The target is a bacterial protein annotated as phosphoribosylglycinamide formyltransferase, and the sequence used here may cover only one of its domains.

Target sequence: MSEQQIERVRRLCLALPETSEKLSHGEPTFFVVKKVFVMFANNHHDDGRIAVWLPVPPGAQPALIASSPEAYFRPPYVGHRGWVGIELGRISDDDLNYHIQVAWELIAPKRLLARRDNLP

Starting binder, a nanobody: ELQLVESGGGLVQAGGSLTVSCAASGRPFSDFVMGWSRQAPGKERELVAVILRNGSTFYADTVKGRFTISRDNAKNTLYLQMNSLKPEDTAMYYCAARSFTEGGRAYWGQGTQVTVSG

Predicted complex (target, then binder):
């Protein structure tokens, strides 16, 4: 269960430019250049979730939680910054990939954004 | 290849309503996460609304409660209903689509101009 979910997250994150993975507090953590854009959270503080935490656009955290509370939640530590938690067993690959790509775009330096926006 | 064409823009008075549409062709847009972004003169492009494949939606704070995104997968058409329009909503409105299978590539239309006067 958790191994399949981390492999899913790893594949999606590392497909994006200049990304890397490191352990942080025992959990896989994904960076674009030197900044975190996705955190894997497996049963953090016995919450029973297999999740990722990632940044979303301003105002999106409460909207996502309101529209799909079974999948989205306010994560600890970073939730006050507007990040969202996503239950990986309750989200499609396409929706997860969308969130990972937007998280990457929110964190990545502008030089990387310009190159992606030019693709046909 | 997916092609996106926006329509329905125009001039509208403050407090008015307008619906913009995005027609998709070349591929079923049910394969994509869809959204609207806008760019006002001298500003960076900003996200306006998103509809996920599971039907969940979210909106920028500046438009929440006034704008509604919807999709009709059978017609390959995305909509943005804009109510209680303000001069600050004046922008070029772009339809966007993203797919899982193409490394995160985004497809964009050419945009439709919405101008709110008053």
């Amino acid at each position: 269960m958790s191994e399949q979910q981390i492999e899913r997250v790893r594949r999606l994150c590392l497909a994006l430019p200049e990304t890397s993975e490191k352990l942080s507090h025992g959990e896989p953590t994904f960076f674009v250049v030197k900044k975190v854009f996705v955190m894997f959270a497996n049963n953090h503080h016995d919450d029973g979730r297999i999740a990722v935490w990632l940044p979303v656009p301003p105002g999106a955290q409460p909207a996502l939680i309101a529209s799909s509370p079974e999948a989205y939640f306010r994560p600890p530590y970073v939730g006050h910054r507007g990040w969202v938690g996503i239950e990986l067993g309750r989200i499609s690959d396409d929706d997860l990939n969308y969130h990972i790509q937007v998280a990457w775009e929110l964190i990545a330096p502008k030089r990387l954004l310009a190159r992606r926006d030019n693709l046909p | 290849e997916l092609q996106l064409v926006e329509s329905g823009g125009g001039l509208v008075q403050a407090g008015g309503s307008l619906t913009v549409s995005c027609a998709a062709s070349g591929r079923p847009f049910s394969d994509f996460v869809m959204g609207w972004s806008r760019q006002a003169p001298g500003k960076e492009r900003e996200l306006v609304a998103v509809i996920l494949r599971n039907g969940s939606t979210f909106y920028a704070d500046t438009v929440k409660g006034r704008f509604t995104i919807s999709r009709d997968n059978a017609k390959n058409t995305l909509y943005l209903q804009m109510n209680s329009l303000k001069p600050e909503d004046t922008a070029m409105y772009y339809c966007a689509a993203r797919s899982f299978t193409e490394g995160g590539r985004a497809y964009w239309g050419q945009g439709t101009q919405v101008t709110v006067s008053g």

The site comprises two helical stretches of the target, roughly Ala60 to Ser67 and Asp94 to Glu105, with adjoining loops and the C-terminal end. It mixes nonpolar residues such as Leu64 and Tyr98 with the acidic Asp94, Asp95 and Glu105. Residues are numbered sequentially along each chain, not by an antibody scheme. All structures and outcomes described here are computed predictions, and none has been measured. Each mutant is built on, and compared with, the best design so far, called the reference.

## Mutant 1: positions 52, 57 and 103

The binder receives glutamate in place of Leu52, glutamine in place of Thr57 and serine in place of Gly103. In CDR2, Leu52 rests against target Asp95 and Tyr98, while Thr57 grazes target Ala63 and Ser67. Gly103, in CDR3, skims target Gln101 and Arg116. With these mutations, predicted binding goes down. No reliable pose emerges. A carboxylate beside target Asp95 could be repelled, although its effect is not isolated.

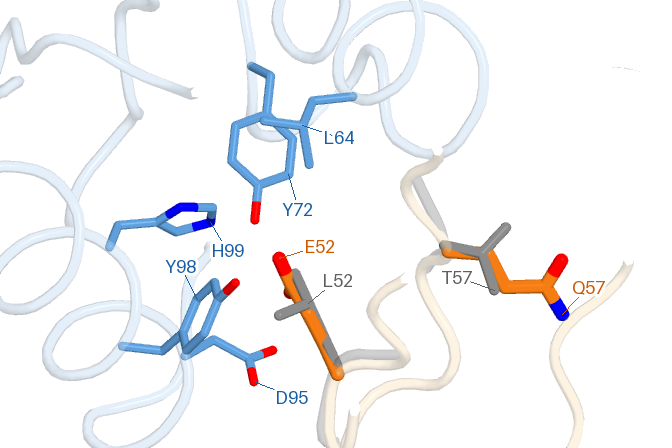
Glutamate in place of Leu52 and glutamine in place of Thr57, overlaid on the reference pose near target Asp95 and Tyr98, with old side chains gray, new ones orange and target residues blue. Here and below, any dashes link polar atoms that lie close in one sampled model; only those that persist from model to model count as bonds in the text.

## Mutant 2: positions 52, 53 and 58

CDR2 takes glycine in place of both Leu52 and Arg53, and valine in place of Phe58. Next to Leu52, Arg53 forms a salt bridge with target Asp94 and a backbone hydrogen bond to target Asp95. Phe58 covers target Pro57, Ala60, Leu64 and Tyr98. Afterwards, the binder is predicted to hold the target more loosely than the reference does. Its placement is uncertain, but shrinking three interface side chains plausibly costs both packing and charge pairing.

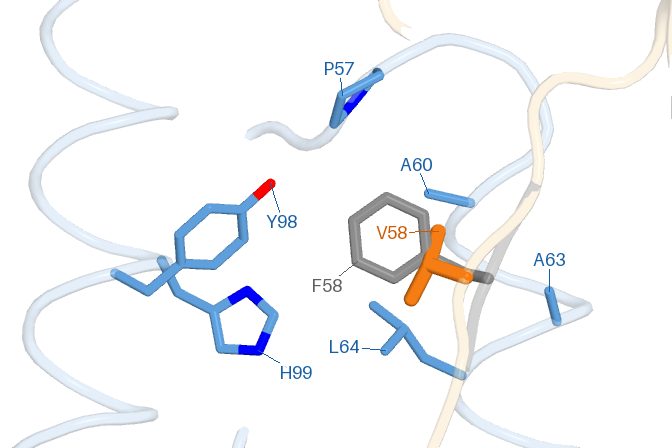
Valine in place of Phe58, overlaid on the reference pose near target Pro57, Ala60, Leu64 and Tyr98.

## Mutant 3: position 98

This mutant has histidine in place of Arg98, a CDR3 residue that lies against target Tyr98 and pairs with target Glu105, close to the like charge of target Arg116. Its modelled grip is looser than before. The new contacts cannot be assigned, but histidine, shorter and mostly neutral, probably cannot sustain the salt bridge.

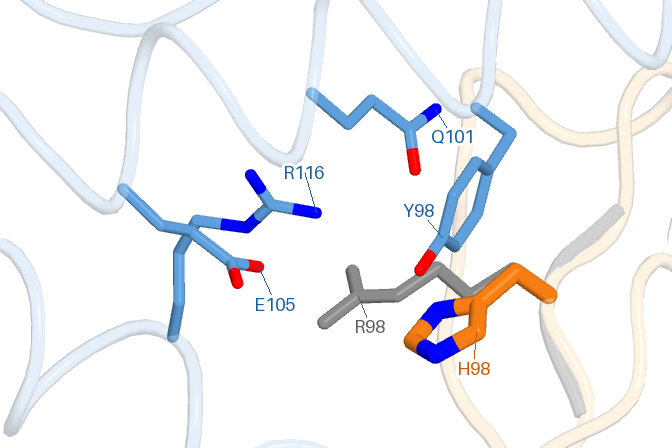
Histidine in place of binder Arg98, overlaid on the reference pose near target Tyr98, Gln101 and Glu105.

## Mutant 4: positions 52, 53 and 99

The mutations are valine in place of Leu52, lysine in place of Arg53 and arginine in place of Ser99. The first two positions together contact target Asp94, Asp95 and Tyr98, while Ser99 in CDR3 brushes target Gln101. The model indicates that the combination weakens the interface. It offers no dependable pose. Valine may fall short of the surface that leucine covers, or the added arginine may disturb CDR3.

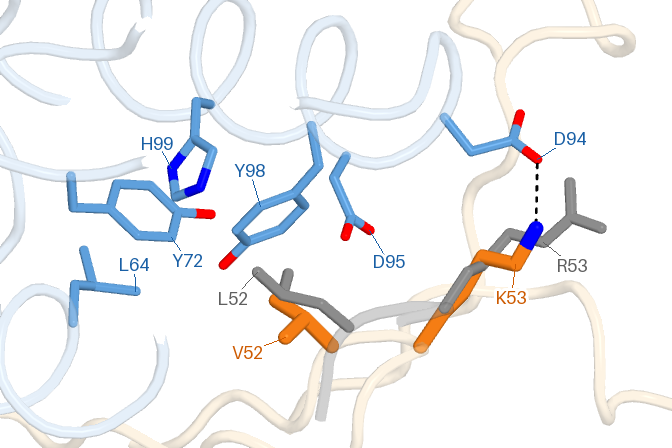
Valine in place of Leu52 and lysine in place of Arg53, with target Asp94, Asp95 and Tyr98.

## Mutant 5: position 57

Here CDR2 has tyrosine in place of Thr57, which only grazes target Ala63 and Ser67. Predicted affinity increases, and this mutant becomes the reference. Tyrosine keeps those light contacts and adds one with target Leu64, while the backbone hydrogen bond of binder Phe100 moves from target Asn97 to Asp94. These small changes do not clearly explain the gain.

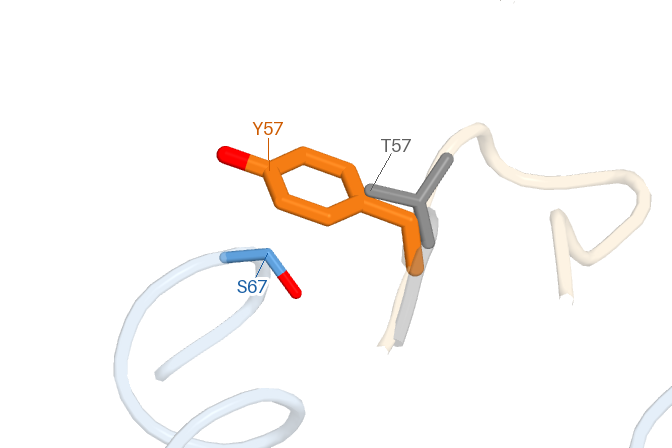
Tyrosine in place of Thr57, with target Ser67.

## Mutant 6: position 58

The binder carries threonine in place of Phe58, whose ring spans target Pro57, Ala60, Leu64 and Tyr98. This form is expected to grip the target less tightly. Threonine retains only Ala60 and Leu64 of that patch, and binder Phe100 loses its backbone hydrogen bond to target Asp94. A small polar side chain seems unable to cover so broad a nonpolar surface.

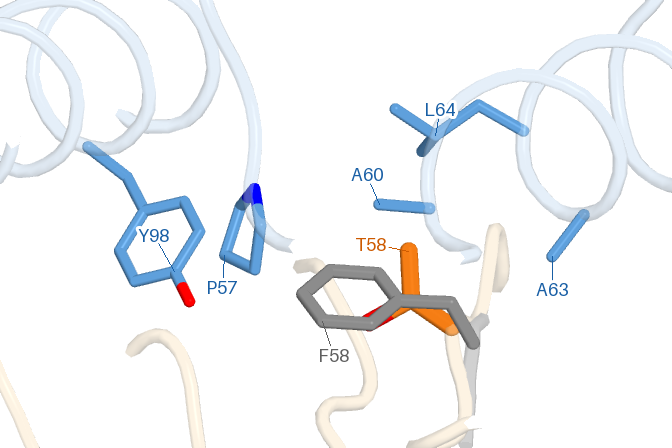
Threonine in place of Phe58, with target Pro57, Ala60, Leu64 and Tyr98.

## Mutant 7: position 98

Serine stands in place of Arg98, which in the current reference lies against target Tyr98, hydrogen-bonds to target Gln101 and pairs with target Glu105. Computed binding goes down sharply, and the binder cannot be placed with confidence. Taken with the histidine result, this suggests that the position depends on arginine's reach, its charge or both.

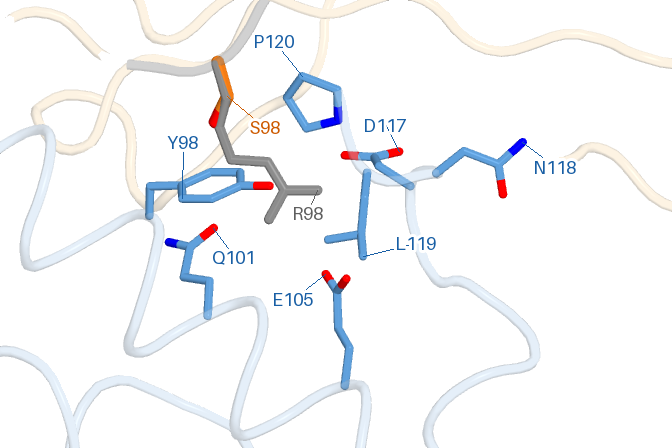
Serine in place of binder Arg98, overlaid on the reference pose near target Tyr98, Gln101 and Glu105.

## Mutant 8: position 106

CDR3 receives arginine in place of Ala106, which makes only glancing contact with target Asn118. The binder is then predicted to hold on more tightly than the reference does, and the mutation is carried forward. Arginine lies along target Arg116 and Asp117 and hydrogen-bonds to the latter's backbone. Binder Trp108 also meets target Asp117, and binder Tyr57 gains a backbone hydrogen bond to target Ser67. These additions appear to outweigh the nearby positive charge of target Arg116 and the contacts that binder Phe100 loses with target Leu12, Asp93 and Asp94.

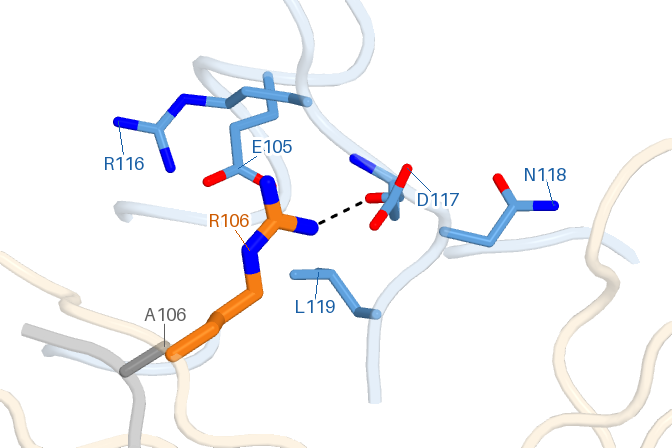
Arginine in place of Ala106, with target Glu105, Arg116, Asp117 and Asn118.

## Mutant 9: positions 34, 59 and 100

This mutant combines valine in place of Met34 in CDR1, isoleucine in place of Tyr59 in CDR2 and lysine in place of Phe100 in CDR3. Met34 and Tyr59 skim target Pro120 and Gly59 respectively, and Phe100 rests on target Asn97. The modelled grip is far looser than before. Val34 has no lasting contact, Ile59 brushes target Gly59 and Ala63, and Lys100 forms a salt bridge with target Asp94. That bridge may be a poor exchange for aromatic packing, though the other mutations could also unsettle the binder's loops.

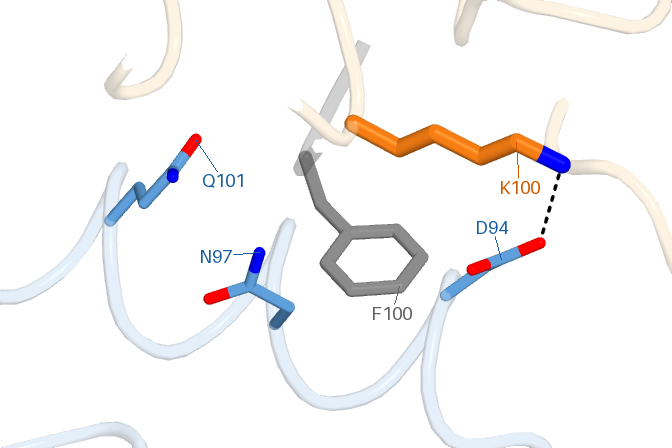
Lysine in place of Phe100, with target Asp94, Asn97 and Gln101.

## Mutant 10: position 104

The mutation is asparagine in place of Gly104, a CDR3 residue just touching target Gln101. According to the model, the interface stays about as strong, so the reference is unchanged. Asparagine presses against target Gln101 and hydrogen-bonds to target Arg116, but binder Leu47 and Trp108 lose their packing with target Pro57 and Asp117 respectively. The gains and losses may cancel.

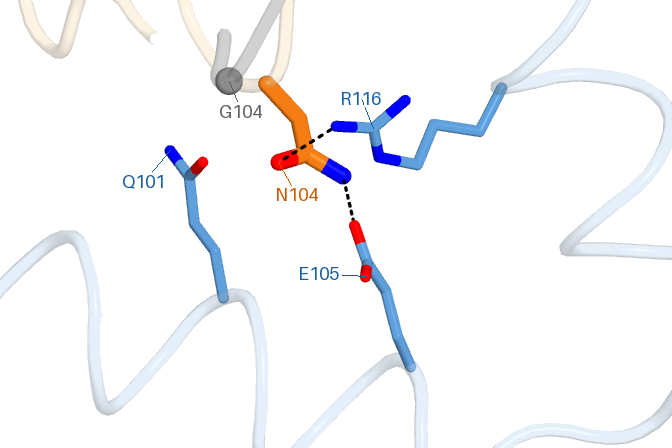
Asparagine in place of Gly104, with target Gln101, Glu105 and Arg116.

## Mutant 11: position 54

CDR2 has glycine in place of Asn54, which makes a backbone hydrogen bond to target Asp95. Predicted affinity is roughly maintained, and the mutation is not adopted here. Glycine keeps the bond, suggesting that the side chain is dispensable. Elsewhere, binder Ser56 gains contact with target Tyr72, and binder Trp108 loses contact with target Asp117.

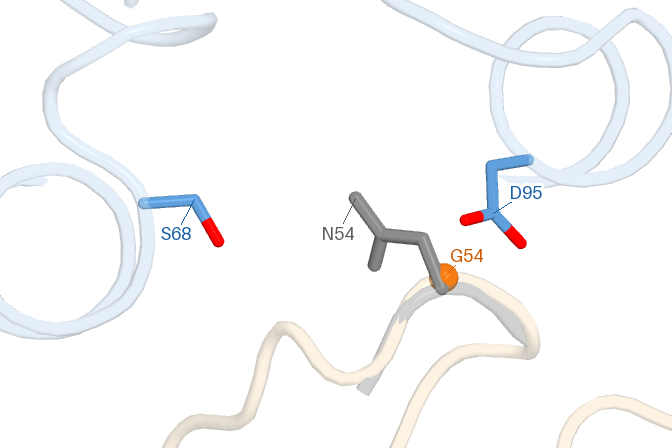
Glycine in place of Asn54, with target Ser68 and Asp95.

## Mutant 12: positions 52, 100 and 103

The binder takes tryptophan in place of Leu52, leucine in place of Phe100 and tyrosine in place of Gly103. Leu52 sits against target Asp95 and Tyr98, Phe100 against target Asn97, and Gly103 at the edge of target Gln101. This form is computed to grip much less tightly. No trustworthy pose results. Crowding by either new ring is plausible, but cannot be separated from the loss of Phe100.

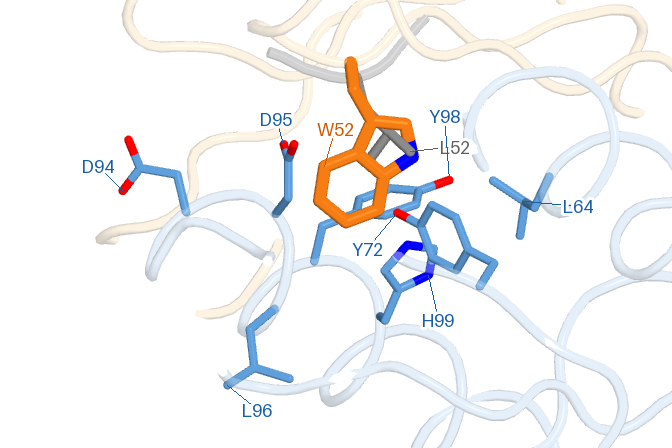
Tryptophan in place of Leu52, overlaid on the reference pose near target Leu64, Tyr72, Asp95 and Tyr98.

## Mutant 13: positions 53, 54 and 56

CDR2 receives lysine in place of Arg53, glycine in place of Asn54 and alanine in place of Ser56. Arg53 pairs with target Asp94, both Arg53 and Asn54 make backbone hydrogen bonds to target Asp95, and Ser56 hydrogen-bonds to target Ser68. Predicted binding goes up, and all three mutations enter the reference.

Lys53 and Gly54 preserve their predecessors' contacts, while Ala56 exchanges the hydrogen bond for packing against target Tyr72. Binder Leu47 and Ala96 lose contact with target Pro57 and Pro120 respectively, and the charge of binder Arg106 no longer sits close to target Arg116. Since Gly54 alone makes little difference, the gain may come from Ala56, Lys53 or the combination.

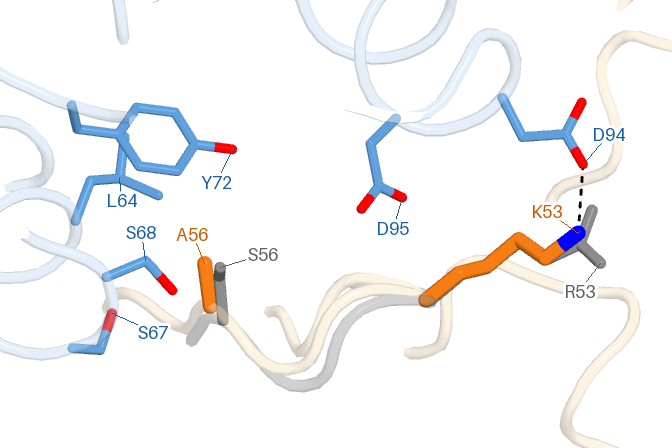
Lysine in place of Arg53 and alanine in place of Ser56, with target Ser68, Tyr72, Asp94 and Asp95.

## Mutant 14: position 57

Threonine returns in place of Tyr57, which now rests on target Ser67 and forms a backbone hydrogen bond with it. The expected grip is about as tight as before, and tyrosine stays in the reference. Threonine keeps the bond but not the packing, and binder Phe100 loses contact with target Gln101. Tyrosine's earlier advantage seems to depend on context, perhaps fading once the backbone bond is present.

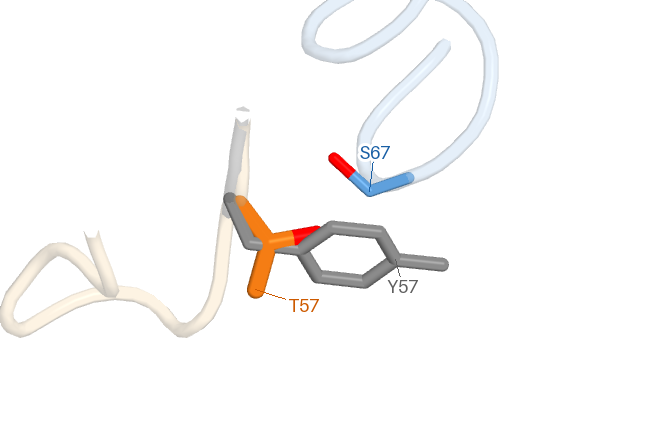
Threonine in place of Tyr57, with target Ser67.

## Mutant 15: position 56

This mutant has lysine in place of Ala56, whose methyl group meets target Tyr72. In the model, the interface weakens greatly. Lysine contacts target Ser68 and Tyr72, binder Leu47 regains target Pro57, and binder Asp61 loses target Pro58. The contacts alone do not explain so large a fall, but a long, charged side chain may be costly to confine and strip of water here.

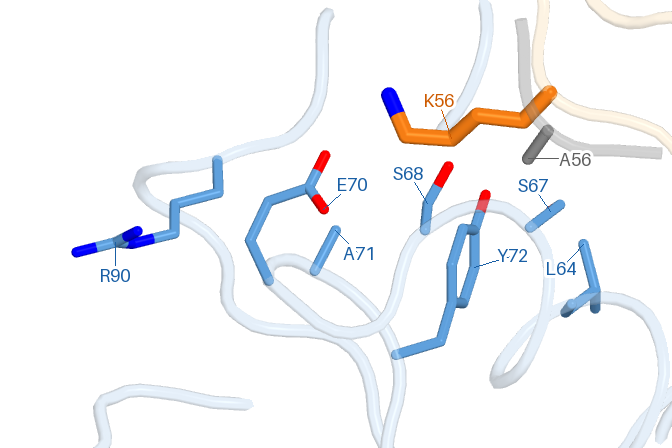
Lysine in place of Ala56, with target Ser68, Glu70, Tyr72 and Arg90.

## Mutant 16: position 99

CDR3 has aspartate in place of Ser99, which makes no persistent contact with the target in the current reference. Predicted affinity increases greatly, and the mutation is kept. Aspartate has no stable contact either, so the effect is probably indirect, perhaps through the shape or charge of the loop. Binder Gly103 gains a backbone hydrogen bond to target Gln101, and binder Arg106 again approaches the like charge of target Arg116.

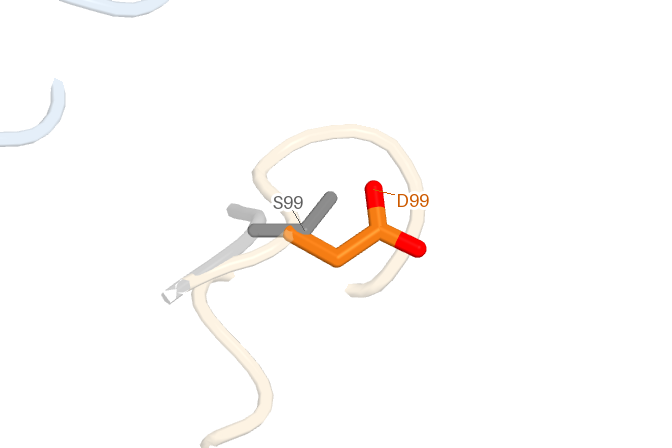
Aspartate in place of Ser99, with no target residue near enough to be drawn.

## The resulting design

Mutant 16 is the best design overall, with far stronger predicted binding than the starting nanobody. It differs from that nanobody by Lys53, Gly54, Ala56, Tyr57, Asp99 and Arg106, and its interface is modelled with confidence.

Final sequence: ELQLVESGGGLVQAGGSLTVSCAASGRPFSDFVMGWSRQAPGKERELVAVILKGGAYFYADTVKGRFTISRDNAKNTLYLQMNSLKPEDTAMYYCAARDFTEGGRRYWGQGTQVTVSG

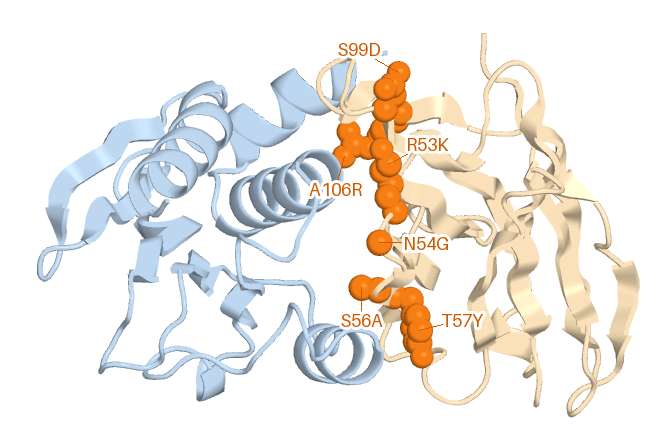
The whole final complex, with the target pale blue, the binder pale orange and the side chains that differ from the start as orange spheres.

The predictions favor a nonpolar cluster around target Tyr98, supplied by binder Val33, Val50, Leu52, Phe58 and Phe100. The case for a large ring at position 58 is direct, whereas Leu52 and Phe100 are only ever changed alongside other residues. Around this cluster, the favored CDR2 has a positive residue at 53 facing target Asp94, a small residue at 56 against target Tyr72, and backbone hydrogen bonds from 53 and 54 to target Asp95 and from 57 to target Ser67. The side chains at 54 and 57 allow some latitude.

In CDR3, the predictions favor arginine at both 98 and 106. In the final model the former hydrogen-bonds to target Gln101, and the latter takes over the salt bridge with target Glu105. Aspartate is favored at 99 despite lacking a steady contact of its own. The predictions argue against shorter, neutral residues at 98, a small polar residue at 58 and lysine at 56, and more tentatively against changing the size or charge of Leu52 or removing the ring of Phe100.